User: The binder covers a broad, mostly β-strand surface of a Phyllobacterium protein containing a protein kinase II-like association domain. It is a 91-residue minibinder that meets this surface with two helices.

The target sequence is: MTLESDLNFSIADIEQLEDALHRAMLSGDTDALQEYLDDSLISIDPFGRKLNKQENLDFHRACILKLDRFDLLERSVRIMENAAAVSWSGKLSGTYYGESFSEKLAYSRVWSLHDGRWTVILIHATRITM

The starting binder is: MSEEEREELYESAVRLAKDFHLEILREIERNGLTSPEEIIDYFEPLAEDAREFSAALAAFLDEIESGGDDAESLFDRVEEAFEELLEALRS

The two are predicted to dock like this:
């Protein structure tokens, strides 16, 4: 039995949001990222730094972090009444402070639906390396 | 330490990281967290433990990749941070 039929959105809708967010990150589209990230975002990056929304945007805006690839390995989605939680693992590559990197990451991301709009309220990322 | 033992530590650390992310999903469901405010209120106090787990894991992975002598002690720190985080999640 699936709870999907009792909600106004589906797992596929959340997967589309995840894909759109990844595309915005790959293209450096900080206007899109500003719309996807909630003002109260709690974000912990793979280096153990706690970052707010503005700090996340600054990494992309300043080209400190530029992503070239975002390859999915595993993804689990749980949907709730007005929220969805995502567990993701995959391979990333790009540049960080001008230095090339290629590594595996896992993250948790929580999306929240409020006033017809989806925003990210929680990110926690860990390296699981290459 | 042997290459087999080193690989086993690596695989164990990766498993802890993946298990942690799945446990976040389970705790949201188990505690009936359905609104952004509830989720933030639940996880904000855990942020320091989560930061420490991510930092310990990154340090361990750097050590494994460099072939350093401290891999076992850094893995112990990963396990300790993971256990502290799980205790915080369940409290």
């Amino acid at each position: 039995m699936t709870l999907e039929s009792d909600l106004n959105f589906s797992i596929a809708d959340i997967e589309q949001l995840e894909d759109a967010l990844h595309r915005a990150m790959l293209s450096g589209d900080t206007d899109a990222l500003q719309e996807y990230l909630d003002d109260s975002l709690i974000s912990i990056d793979p280096f153990g730094r706690k970052l707010n929304k503005q700090e996340n945007l600054d990494f992309h805006r300043a080209c400190i972090l530029k992503l070239d690839r975002f390859d999915l390995l595993e993804r689990s989605v749980r949907i709730m009444e007005n929220a969805a939680a995502v567990s993701w693992s995959g391979k990333l590559s790009g540049t960080y402070y001008g230095e090339s990197f290629s590594e595996k990451l896992a993250y948790s991301r929580v999306w929240s639906l409020h006033d017809g709009r989806w925003t990210v309220i929680l990110i926690h990322a860990t390296r699981i390396t290459m | 330490m042997s290459e087999e033992e080193r690989e086993e530590l690596y695989e164990s650390a990766v498993r802890l990281a993946k298990d942690f992310h799945l446990e976040i999903l389970r705790e949201i469901e188990r505690n009936g967290l359905t609104s952004p405010e509830e989720i933030i209120d639940y996880f904000e106090p855990l942020a320091e433990d989560a930061r420490e787990f991510s930092a310990a894991l990154a340090a361990f992975l750097d050590e494994i990749e460099s072939g350093g002598d401290d891999a076992e002690s850094l893995f112990d720190r990963v396990e300790e941070a993971f256990e502290e985080l799980l205790e915080a999640l369940r409290s």

How do they fit together?

Expert: All structures and binding effects here are model predictions, not experimental findings. On the binder's first helix, His21 hydrogen-bonds to target Ser108 and Thr126, while Leu25 lies across target Ala85 and its neighbours. The second helix runs past target Ile44 and the strand from His124 to Ile128. Each step makes swaps in the binder and is compared with the baseline, the best design so far.

User: The first step is Phe20Tyr with Ile40Leu. Phe20 rests on target His124, and Ile40 on target Ser40 and Ile42. Is the variant a stronger or weaker binder?

Expert: Much stronger, by prediction, and it becomes the baseline. Tyr20 keeps the ring contact and adds a hydrogen bond to target His124, while Leu40 reaches target Ile42 and Ile121. A hydroxyl suits histidine and leucine suits a greasy patch, so either swap could be responsible.

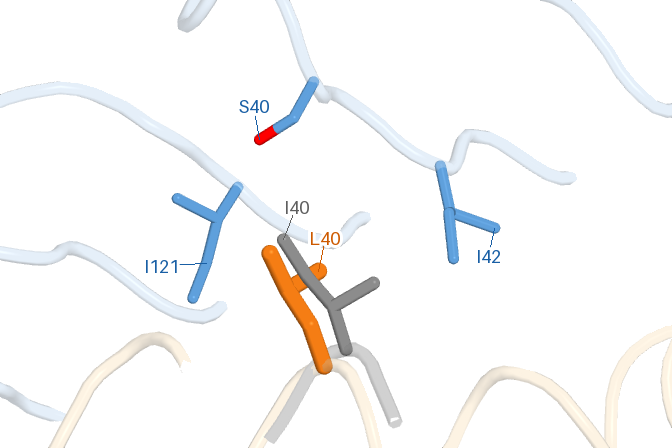
Ile40Leu beside target Ser40, Ile42 and Ile121, with the old side chain gray, the new one orange and target residues blue. In every panel, a dashed line is a polar contact in that particular model; only those that persist from model to model count as bonds in the text.

User: Ala58 only grazes target Pro46 and Arg127. How does Ala58Val rate for affinity?

Expert: Strongly negative, the prediction says, so it is dropped. Valine adds just a brush with target Phe47, while binder Arg51 and Ser54 lose hydrogen bonds to the target backbone. The branched side chain may nudge the helix out of position.

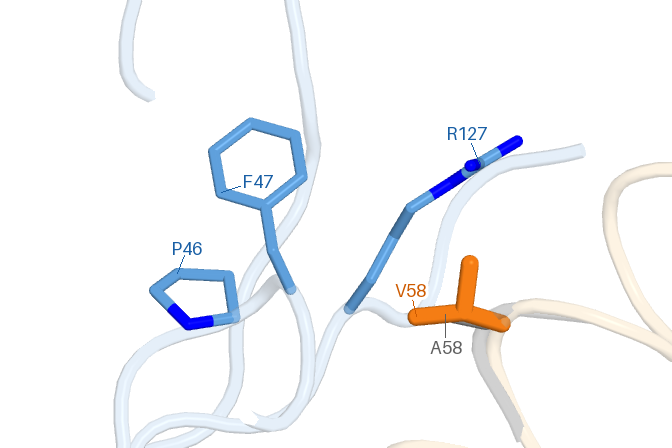
Ala58Val near target Pro46, Phe47 and Arg127.

User: Next come Lys18Arg, Leu22Tyr and Ala50Lys. Lys18 lies loosely by target Glu74, Leu22 skims target Ser76 and Ser87, and Ala50 sits against target His124 with a backbone hydrogen bond. How does this variant bind?

Expert: Far more weakly than the baseline in the model, and it is discarded. Arg18 finds no steady partner, Tyr22 bonds to target Glu74, and binder Lys50 bonds to target Ala125 and Thr126. Yet binder Arg51 and Phe53 lose packing. The long lysine may crowd its neighbours, though the blame cannot be pinned on one swap.

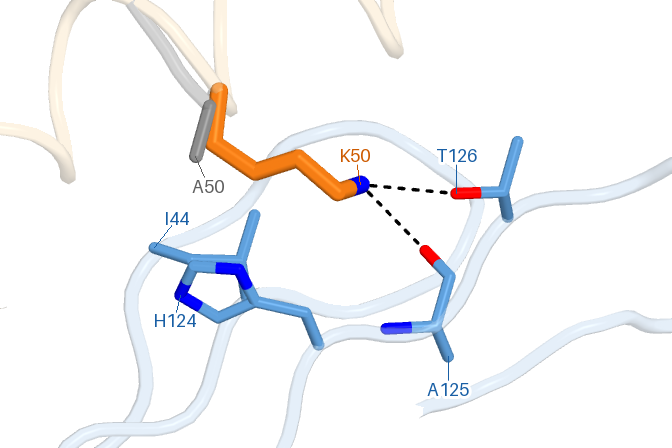
Ala50Lys among target Ile44, His124, Ala125 and Thr126.

User: Does Lys18Arg alone leave binding unchanged? The lysine lightly touches target Glu74, Ser89 and Ile128.

Expert: No, predicted binding goes down, so lysine stays. Arginine keeps only a faint contact with target Glu74, suggesting that the same charge in a different shape fits less well. The drop is smaller than before, so the other two swaps probably added harm.

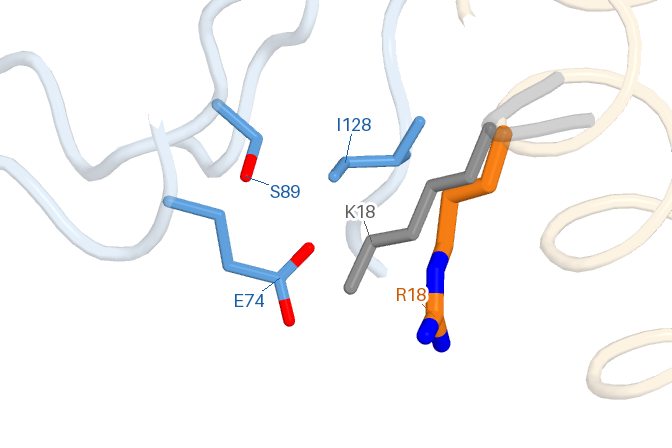
Lys18Arg near target Glu74, Ser89 and Ile128.

User: Thr34, in the binder's loop, brushes target Glu81 and Asn82. What is the effect of Thr34Asn?

Expert: Unfavourable: modelled binding suffers, and threonine is kept. Asn34 hydrogen-bonds to the backbone of both target residues and leans on Glu81, so the contacts do not explain the loss.

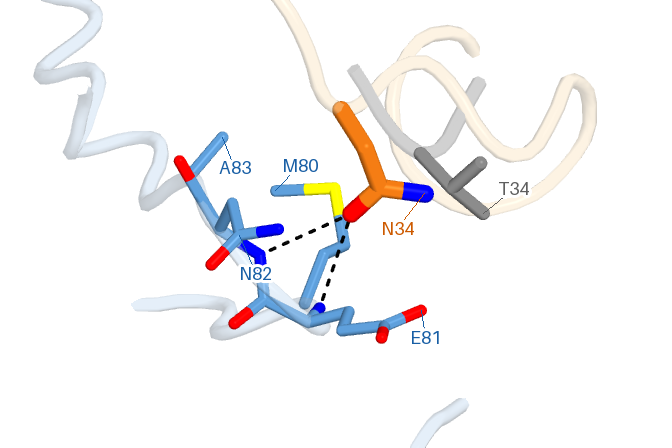
Thr34Asn beside target Glu81 and Asn82.

User: Leu57, on the second helix, lies against target Thr126. Is Leu57Gln stronger or weaker?

Expert: Stronger in the prediction, and it joins the baseline. Gln57 hydrogen-bonds to the backbone of target Arg127, and the backbone of binder Ala58 also gains a bond to that residue. An amide can probably satisfy an exposed backbone group that leucine cannot.

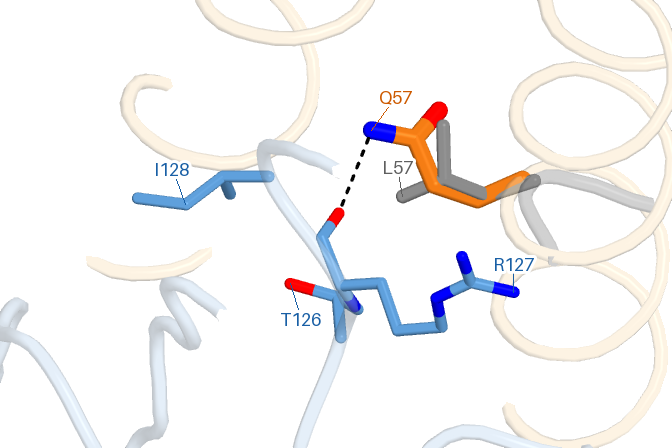
Leu57Gln by target Thr126, Arg127 and Ile128.

User: Arg51 stretches over target Ile44, Gly48 and Lys50, bonding to the Gly48 backbone, and Glu65 touches target Met130. How do Arg51Leu and Glu65Ile rate together?

Expert: Most likely very negative for predicted affinity, and neither is kept. Ile65 still touches target Met130. Leu51 retains target Ile44 and Gly48 but loses Lys50 and the hydrogen bond. That makes the missing arginine the likelier cause, though it is not isolated.

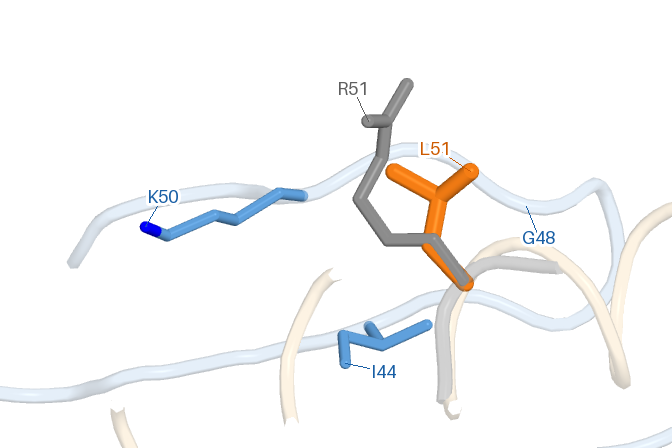
Arg51Leu with target Ile44, Gly48 and Lys50.

User: Leu61 covers target Arg127, Ile128 and Met130. How does the Leu61Val variant bind?

Expert: It is expected to bind more weakly, so leucine remains. Of the three, valine holds only target Arg127. It seems too short to span this stretch, and a new contact between binder Ala58 and target Phe47 does not make up for it.

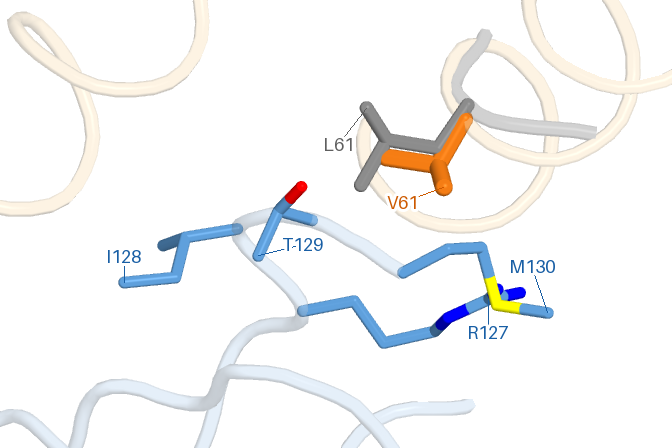
Leu61Val alongside target Arg127, Ile128, Thr129 and Met130.

User: Phe53 rests on target Thr126. Does Phe53Leu leave binding unchanged?

Expert: No, computed binding falls sharply, and the swap is rejected. Leu53 hardly reaches target His124 and Thr126. Binder Ser54 gains contacts with target Pro46 and Phe47, but binder Ala50 loses target His124 and Arg51 loses target Ile44. The ring probably helps seat the whole helix.

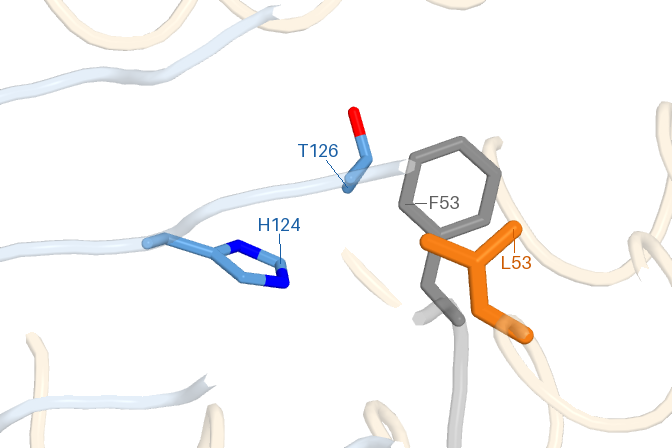
Phe53Leu near target His124 and Thr126.

User: Now take Ile28Leu, Pro45Ser and Gln57Leu. Ile28 meets target Met80, Pro45 has no steady partner, and Gln57 bonds to the target Arg127 backbone. What is their effect?

Expert: Neutral: predicted binding is about the same, and the baseline stands. Leu28 only skims target Met80, Ala85 and Val110, Ser45 makes no lasting contact, and Leu57 trades the hydrogen bond for packing on target Thr126. Since this undoes an earlier gain, the other swaps may compensate, or the glutamine's advantage may depend on context.

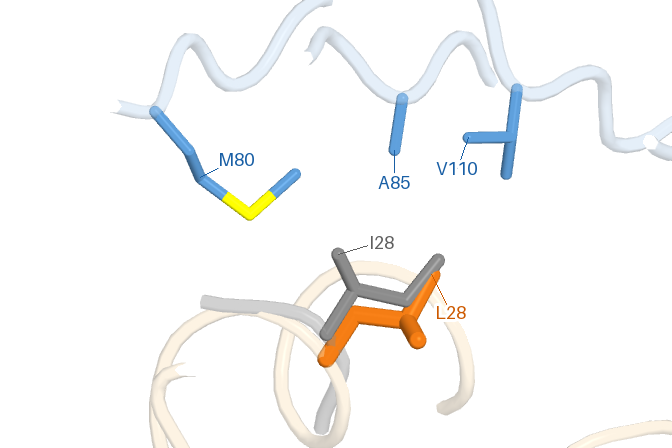
Ile28Leu near target Met80, Ala85 and Val110.

User: Leu22 grazes target Ser76 and Ser87, Glu29 forms a salt bridge with target Arg78, and Glu65 touches target Met130. Are Leu22Ile, Glu29Asp and Glu65Tyr stronger or weaker together?

Expert: Neither, about on par in the model, so none is adopted. Ile22 stays peripheral, Asp29 preserves the salt bridge, and Tyr65 bonds to the target Met130 backbone. Binder Lys18 loses a salt bridge with target Glu74. These positions may be tolerant, or small gains and losses may cancel.

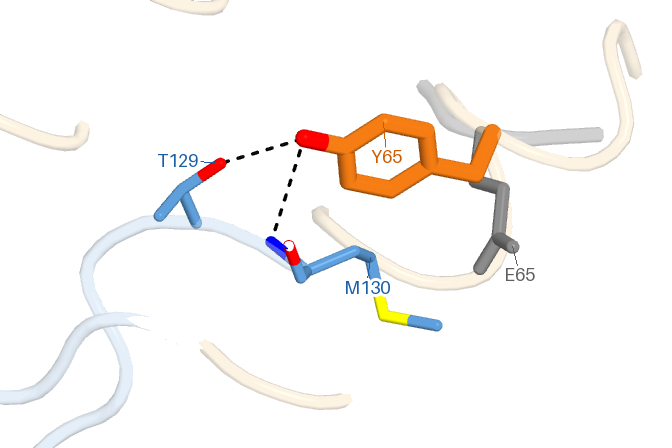
Glu65Tyr by target Thr129 and Met130.

User: Leu25 spreads over target Ser76, Arg78 and Ala85 through Ser87. Ser54 bonds to target His124 and the Ala125 backbone, and Leu61 covers target Arg127, Ile128 and Met130. How do Leu25Trp, Ser54Asn and Leu61Thr rate?

Expert: Heavily negative for predicted affinity, and all are dropped. Trp25 keeps only target Arg78 and Ala85, and Thr61 touches target Arg127 and Thr129. Asn54 adds bonds to target Asp45 and Thr126, but binder Ala50 comes away from target His124. Extra hydrogen bonds apparently cannot rescue a poorer fit, whichever swap causes it.

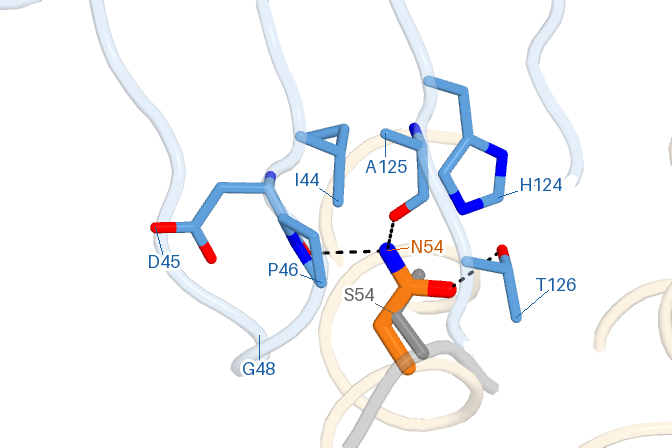
Ser54Asn among target Asp45, His124, Ala125 and Thr126.

User: Glu7 has no steady target contact, Ile24 touches target Ser108, and Ala47 just reaches target Ile44. How does a variant with Glu7Gln, Ile24Phe and Ala47Gln bind?

Expert: More tightly, according to the prediction, and all three enter the baseline. Gln7 remains without a partner. Phe24 extends to target Leu122 as well as Ser108, and Gln47 lies on target Ile42 and bonds to target Lys50. These larger side chains plausibly fill spare room, outweighing losses such as the bond from binder Tyr20 to target His124. Their separate shares are unknown.

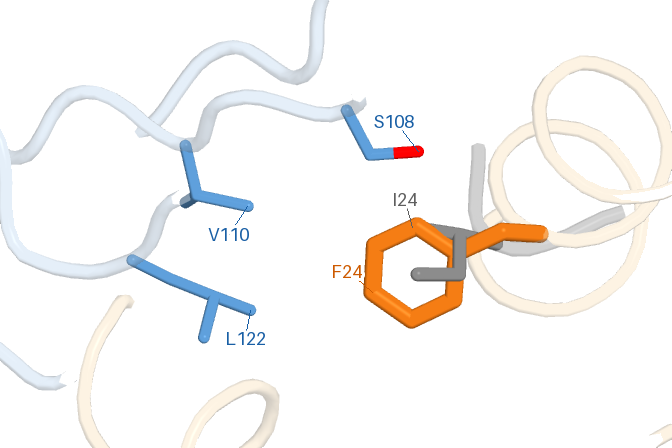
Ile24Phe with target Ser108, Val110 and Leu122.

User: In this baseline, Leu61 touches target Arg127 and Ile128. Does Leu61Val leave binding unchanged here?

Expert: Yes, the predicted binding is essentially unchanged, and leucine is retained. Valine keeps target Arg127 and exchanges Ile128 for Thr129. Leucine no longer reaches target Met130 in this baseline, so shortening it may cost less than it did earlier.

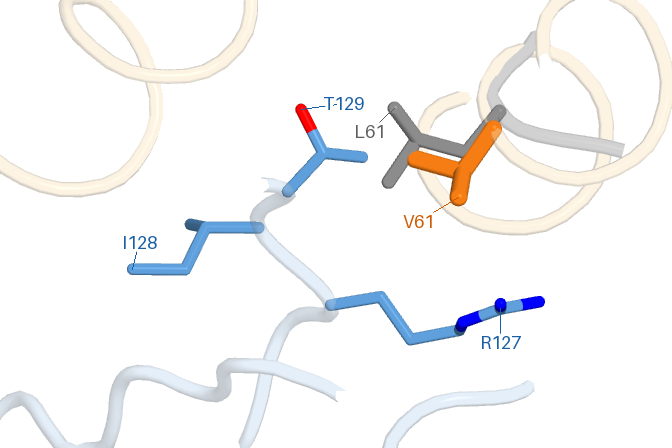
Leu61Val alongside target Arg127, Ile128 and Thr129.

User: Arg26 has no steady partner, and Ser54 bonds to target His124 and Ala125. What is the effect of Arg26Glu with Ser54Trp?

Expert: Very unfavourable for modelled binding, so the baseline holds. Glu26 also lacks a partner. Trp54 contacts target Ile44 and His124 through Thr126 but gives up the His124 hydrogen bond, while binder Ala50 loses target His124 and Arg51 loses target Ile44. As with asparagine, a larger residue may be displacing its neighbours, though neither is tested alone.

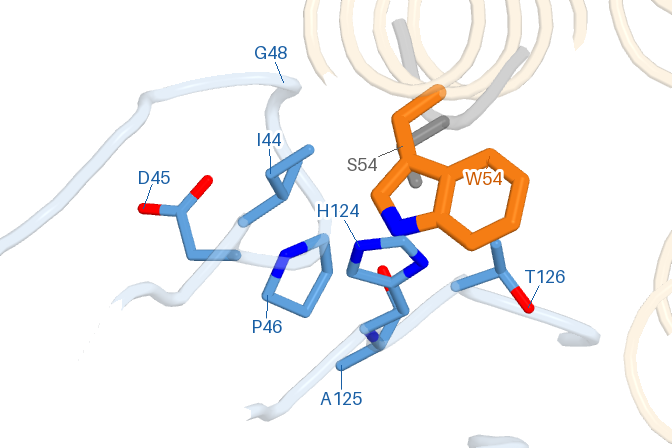
Ser54Trp among target Ile44, His124, Ala125 and Thr126.

User: Ala58 now rests on target Phe47. Is Ala58Ser stronger or weaker?

Expert: Neither, as predicted binding is about level, and alanine stays. Serine keeps target Phe47 and adds hydrogen bonds to target Arg127. It is probably small enough to fit where valine fares badly, but its bonds may merely replace bonds to water.

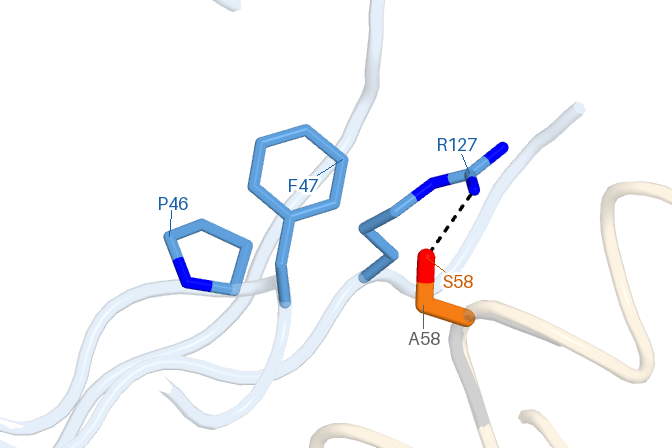
Ala58Ser near target Pro46, Phe47 and Arg127.

User: Which design is best overall, and what does this target want?

Expert: The best carries Glu7Gln, Phe20Tyr, Ile24Phe, Ile40Leu, Ala47Gln and Leu57Gln. It is predicted to bind far better than the start, with a confidently modelled interface.

Its sequence is: MSEEERQELYESAVRLAKDYHLEFLREIERNGLTSPEEILDYFEPLQEDAREFSAAQAAFLDEIESGGDDAESLFDRVEEAFEELLEALRS

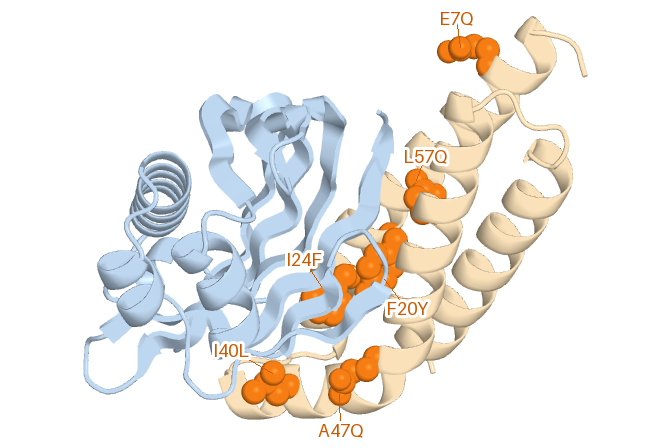
The final complex, with the target pale blue, the binder pale orange and side chains that differ from the start as orange spheres.

On the binder's first helix, the predictions favor aromatic Tyr20 and Phe24 against target His124 and Leu122, though both arrive with other swaps, and lysine over arginine at 18. Binder His21, never varied, and Leu25 make broad contacts across the strands, and an acid at 29 pairs with target Arg78.

On the second helix, they favor leucine at 40 by target Ile121, and long polar side chains at 47, 51 and 57 reaching target Lys50 and the backbones of Gly48 and Arg127. They also favor phenylalanine at 53 over target Thr126, with leucine the safer choice at 61.

Small residues appear to suit binder positions 50, 54 and 58, where the helix runs close to the target. The predictions argue against bulk there, against replacing Phe53 with leucine, and against adding hydrogen bonds at the expense of the fit around target His124.